Side-chain swaps in a minibinder against Immunity protein 50

The target was Immunity protein 50 of a polymorphic toxin system, from Stenotrophomonas rhizophila.

Target sequence: MSAEEKIKRYLFDKGDLHDCVVESFSWHPKARRFEVSILDVNAGFLGLPEYPGRQPATFVLAGVSALGIELEVLSERLVIFEILLSGTGKELSLDMGISPGGKISIAFAELSVVE

Starting binder: SEAEKLLEEKMREFLEENPEEFGGVVDEKAFEALKEQFKDEAKEQLEEFGPEEHEKVIQNLLRKAKSPEMKARIKALAQ

Backbone model:
Amino acid sequence: MSAEEKIKRYLFDKGDLHDCVVESFSWHPKARRFEVSILDVNAGFLGLPEYPGRQPATFVLAGVSALGIELEVLSERLVIFEILLSGTGKELSLDMGISPGGKISIAFAELSVVE
Amino acid sequence: SEAEKLLEEKMREFLEENPEEFGGVVDEKAFEALKEQFKDEAKEQLEEFGPEEHEKVIQNLLRKAKSPEMKARIKALAQ
Repeated sequence: MSAEEKIKRYLFDKGDLHDCVVESFSWHPKARRFEVSILDVNAGFLGLPEYPGRQPATFVLAGVSALGIELEVLSERLVIFEILLSGTGKELSLDMGISPGGKISIAFAELSVVE
Repeated sequence: SEAEKLLEEKMREFLEENPEEFGGVVDEKAFEALKEQFKDEAKEQLEEFGPEEHEKVIQNLLRKAKSPEMKARIKALAQ
């Protein structure tokens, strides 16, 4: 199973991170690394029988070649309402729709999830 | 396909359950807008994940349709 297929599987199993809260994100220019920390990757299942419990995680994106961050209001609560992984091999793109308004778009080579 | 028919059935149920959020009208414009919003993602996910997971694919997509940002996109497409 390819690296992007593993990430697609992870996102699918977590309901595509719908309703998940972004706790923080960071850009490390010398390393060309972007990180997104999620408060609970299972949050889309809150109140449902399949909710497996709270699980924080950090998405570590390496080999970043483009980064776009558009946040109109720096709310205390940034919620993912849409996340799309596209591309293949080392030319990947992650596009996140953020509530109450905004988006985070990353072009990158590798993605790993640290739980 | 059977998965696509199930998706369309669930989309009609979604619109019937949320009439106030889509102008109080369950019509073909709202249905076609919902289909158009998710057409490419649905095709991709139904191909990526096997038949035993297609119900979860559908539920993940319809959960997204509940967000205010997504409802606004669907309403704009229905215009």

All structures and changes in binding described here were computed, not measured.

1. After G50->P and R73->K, the binder was predicted to hold the target far more loosely than the starting design, which remained the parent sequence. Loop position 50 made no steady contact either way, and K73, in helix 4, kept the arginine's salt bridge to target E82. Binder Q45 lost its hydrogen bond to target D16, but the contacts offered little else to explain the drop.

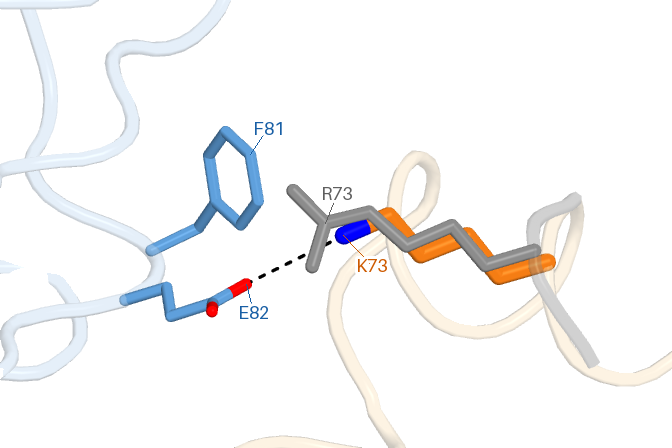
R73->K beside target F81 and E82, with the old side chain gray, the new one orange and target residues blue. Throughout, dashed lines are the polar contacts of just the one model drawn; the text counts only contacts that most of the models share.

2. Predicted affinity for the P19->K, V57->A variant went up, and it became the parent sequence. Position 19 in helix 1 stayed off the target, though removing a proline may have steadied that helix. In helix 3, alanine packed against target F12 as valine had. Binder E48 gained packing on target K8, while the Q45 hydrogen bond disappeared here too, so that bond seemed dispensable.

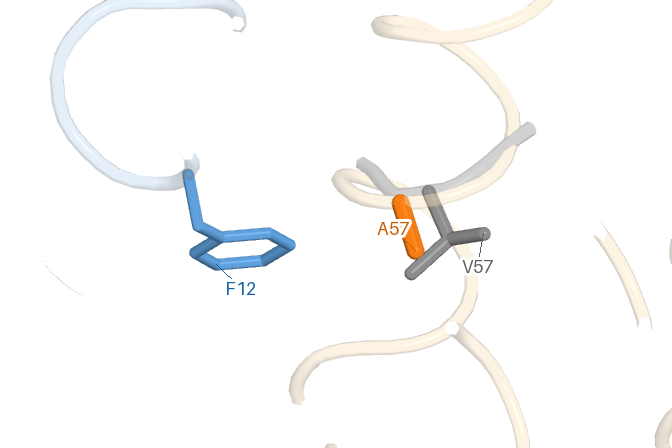
V57->A beside target F12.

3. With E53->Q, N60->L and E69->L in place, the binder was predicted to bind far more loosely. No reliable pose emerged. In the parent sequence, E53 had formed a salt bridge with target R9, N60 had hydrogen-bonded to the target backbone at F12, and E69 to target S99. Glutamine lacks the charge and leucine side chains cannot hydrogen-bond, so any of these swaps could have mattered.

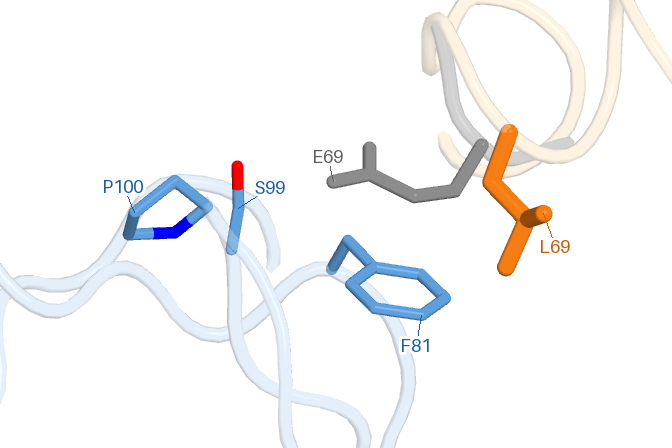
E69->L near target F81, S99 and P100, with the variant laid onto the earlier design's pose.

4. The binder bearing E41->Q and E69->A fell far short of the parent sequence in the prediction. E41, in helix 2, had packed on target L84 close to the acidic D16 and E82; glutamine only grazed E82. A69 still touched target F81 but no longer engaged S99. Any relief of repulsion at 41 apparently failed to cover the lost contacts, even with binder Q45 bonding to D16 again.

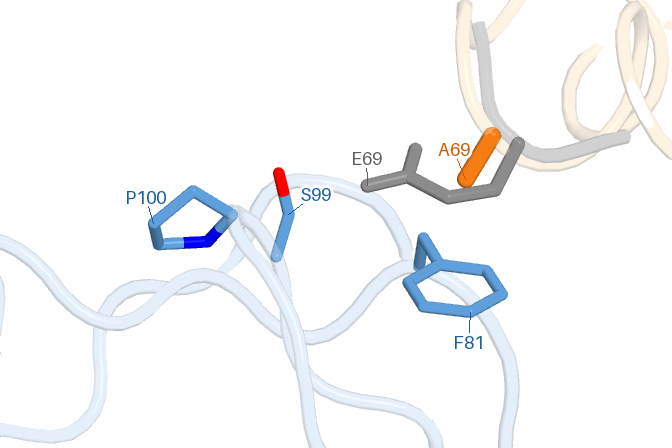
E69->A near target F81, S99 and P100.

5. After E48->N, E53->D and E69->H, the modelled grip was much weaker. N48 gave up the glutamate's salt bridge to target K8 and scarcely reached that residue. D53 preserved both the bridge to target R9 and the packing on F12. H69 lay against target F81 but missed S99. The losses at 48 and 69 were the likelier causes.

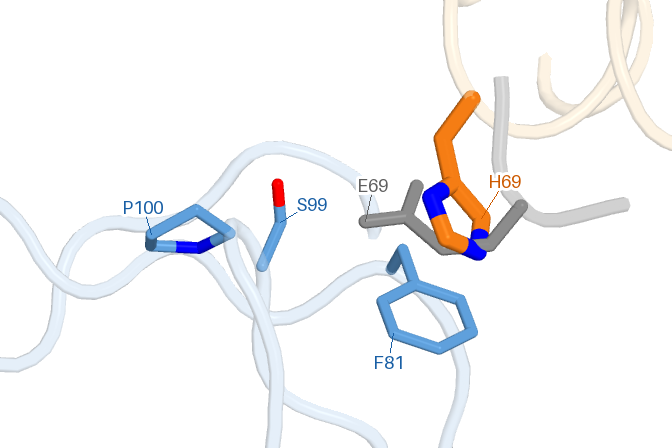
E69->H near target F81, S99 and P100.

6. Predicted affinity for the E41->L, E48->Y, R73->A variant fell sharply. The binder could not be placed with confidence, so the new contacts were unknown. The swaps removed the charges behind two salt bridges, from binder E48 to target K8 and from binder R73 to target E82, which may have left both ends of the interface poorly anchored.

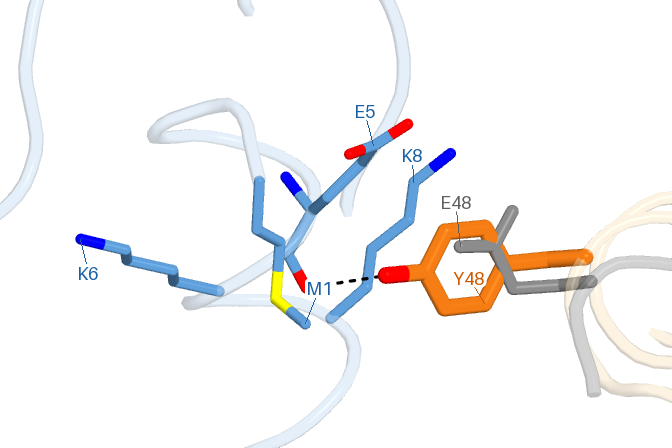
E48->Y near target E5, K6 and K8.

7. Once L46->F and K71->I were introduced, the binder was predicted to bind more tightly, and both were carried forward. Neither position, in helices 2 and 4 respectively, touched the target steadily before or after. Binder Q45 recovered its bond to target D16, while binder K64 stopped packing on D16 but kept their salt bridge. Better packing within the binder was a possible explanation, though the interface could not establish it.

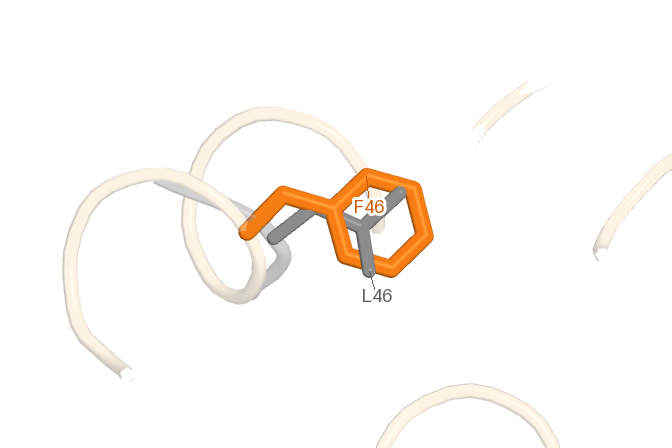
L46->F, with no target residue close enough to be drawn.

8. The binder bearing E53->M and K64->M was computed to underperform the parent sequence badly. M53 kept the packing on target F12 but could not pair with R9. In the same helix, M64 exchanged the lysine's bridge to target D16 and packing on H18 for contact with E82. Binder E48 also lost its bridge to target K8. Greasy side chains seemed poor replacements beside these charged partners.

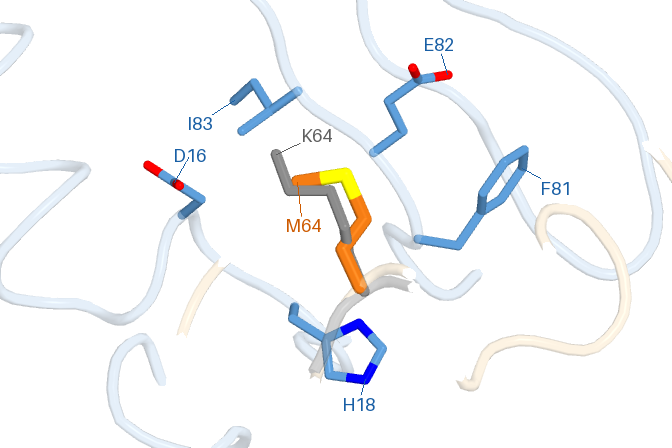
K64->M near target D16, H18 and E82.

9. After K5->R, A57->V and R73->K, the binder was expected to hold on far more loosely. Position 5 remained away from the target, and the restored valine packed on target F12 just as alanine had. This time K73 lost the bridge to target E82. Lysine's shorter reach may have made that pairing less dependable, although undoing V57->A could also have contributed.

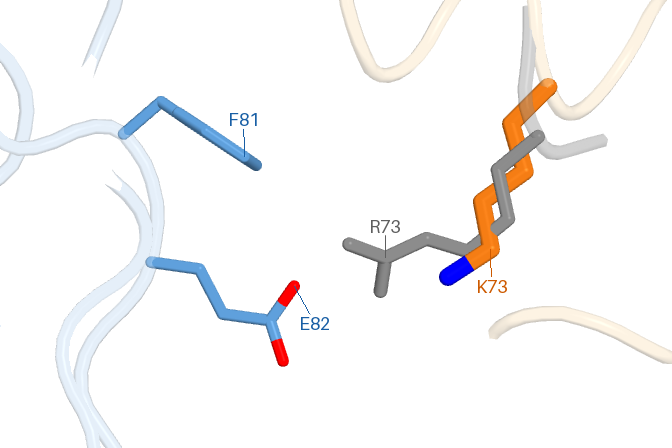
R73->K beside target F81 and E82.

10. Predicted affinity for the E48->Y, K64->F variant dropped steeply. Y48 packed on target E5 and K8, and F64 spread across target D16, H18, F81, E82 and I83, but each gave up a salt bridge. Binder R63 gained one with target E50. The broader contact did not help, perhaps because the phenyl ring covered acidic groups without offering them a counter-charge.

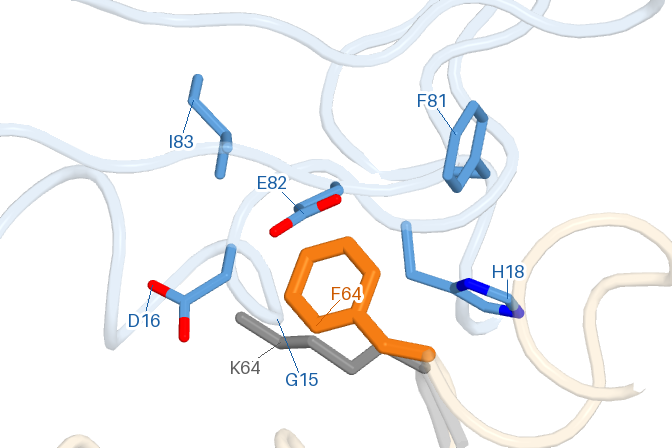
K64->F among target D16, H18, F81, E82 and I83.

11. With K64->R and E69->V, modelled binding became much looser. R64 still packed on target H18, but its salt bridge moved from D16 to E82, and binder M70 lost its packing on E82. V69 touched target F81 and S99 without the hydrogen bond. Keeping the charge at 64 and the packing at 69 was not enough in this pairing.

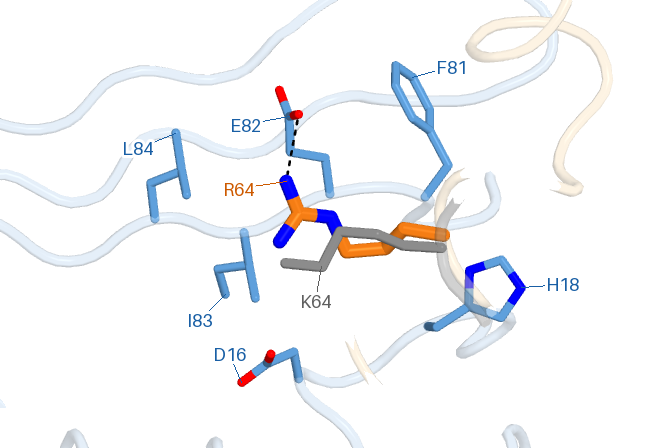
K64->R near target D16, H18 and E82.

12. The binder bearing R63->L and R73->Y did far worse than the parent sequence in the prediction. It had no trustworthy pose. R63, in helix 3, had packed on target F45 and made a backbone hydrogen bond to H18, while R73 had paired with target E82. Losing both arginines plausibly weakened the attraction to this acidic part of the target.

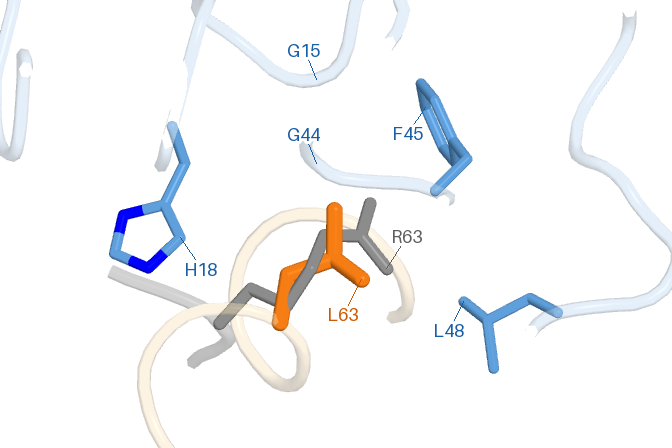
R63->L near target H18, G44 and F45.

13. After K64->E and E69->L, the predicted hold on the target was far weaker. The binder adopted a different pose, in which E64 had no steady partner and L69 had left target F81 and S99 for G15, G44 and F45. In the old pose, E64 would have faced target D16, and that repulsion may have encouraged the move.

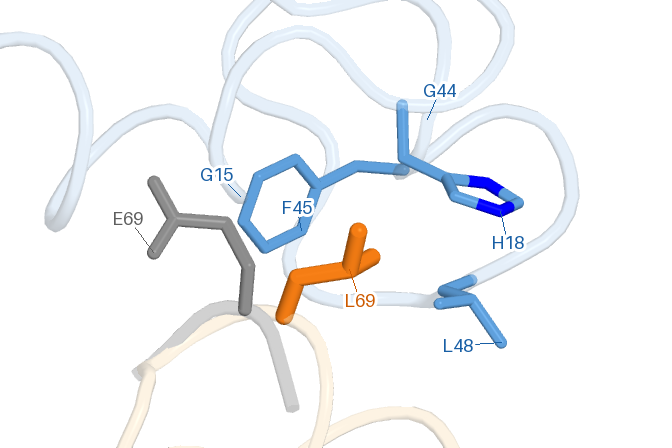
E69->L near target G15, G44 and F45, with the old binder laid onto the new pose.

14. Predicted affinity for the E53->H, K64->R variant went down greatly. R64 bridged both target D16 and E82 and still packed on H18. H53, however, kept only the packing on target F12, losing the bridge to R9, and binder E48 came away from target K8. The loss seemed to lie around these basic target residues, although arginine at 64 was never tested alone.

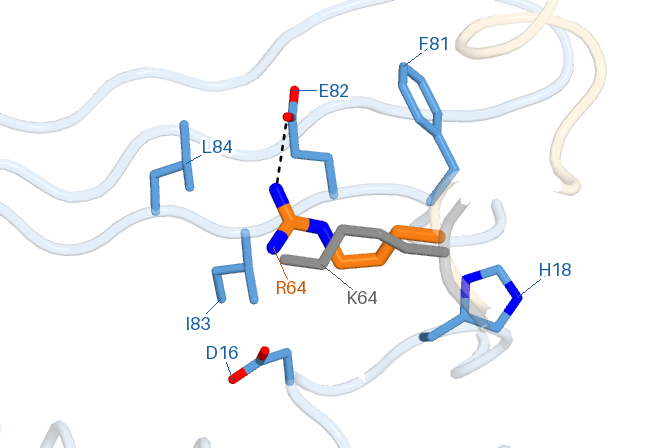
K64->R near target D16, H18 and E82.

15. Once E48->L, G50->P and K66->G were made, predicted binding tightened, and this variant became the parent sequence. L48 packed on target E5 and K8, giving up the K8 bridge but also removing a like charge beside E5. P50 brushed target R9, and position 66 stayed out of contact. Binder K56 lost its bridge to target D13, and binder R63 its packing on target F45. Leucine may have suited the aliphatic stems of E5 and K8, but tyrosine and proline had each appeared at these sites in weaker variants, and no swap could be credited alone.

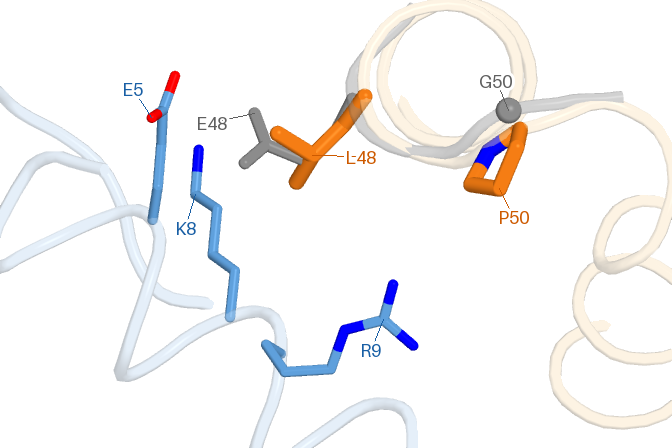
E48->L and G50->P beside target E5, K8 and R9.

16. The binder bearing F38->Y and M70->L was predicted to underperform the parent sequence by a wide margin. Position 38, in helix 2, made no steady target contact with either ring. M70, in helix 4, had packed on target F81 and E82, whereas L70 held neither. The branched leucine probably lacked methionine's reach, though the added hydroxyl at 38 might also have disturbed the binder's fold.

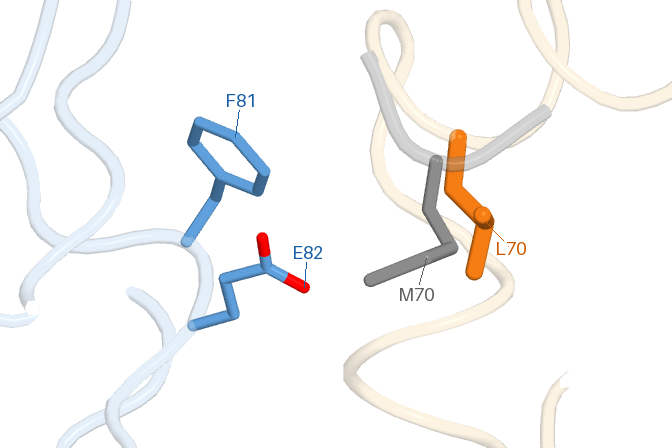
M70->L beside target F81 and E82.

The best design was variant 15, which carried P19->K, L46->F, E48->L, G50->P, V57->A, K66->G and K71->I. Its interface was modelled with confidence, and it was predicted to bind far better than the starting design.

Final binder: SEAEKLLEEKMREFLEENKEEFGGVVDEKAFEALKEQFKDEAKEQFELFPPEEHEKAIQNLLRKAGSPEMIARIKALAQ

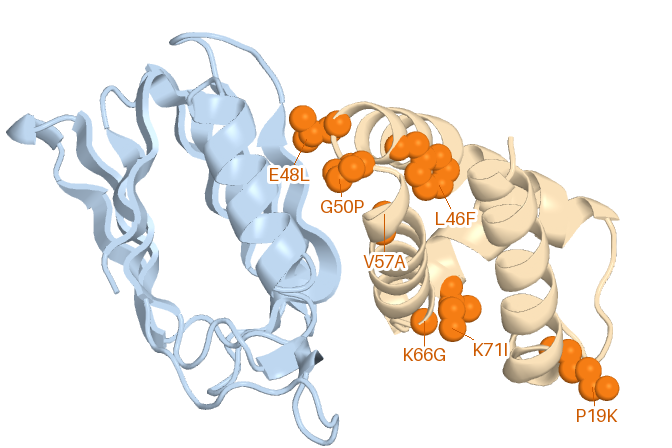
The final complex, with the target pale blue, the binder pale orange and the side chains that differ from the start shown as orange spheres.

The predictions favored a binder that surrounded target F12 with F49, E53, K56 and a small A57, while N60 hydrogen-bonded to the F12 backbone. They also favored matched charges: binder E44 with target K8, E53 with R9, K64 with D16 and R73 with E82. Binder R63 bonded to target H18 and G44, the flexible M70 lay on target F81 and E82, and E69 packed on F81 while hydrogen-bonding to S99. A nonpolar leucine was accommodated at binder position 48, against target E5 and K8.

Every variant that replaced binder E53, K64, E69 or R73 was predicted to bind much more weakly, even when the charge was conserved, although each carried other swaps too. The predictions thus argued against trading these polar contacts for hydrophobic bulk, and favored keeping them while varying their neighbours and positions off the interface.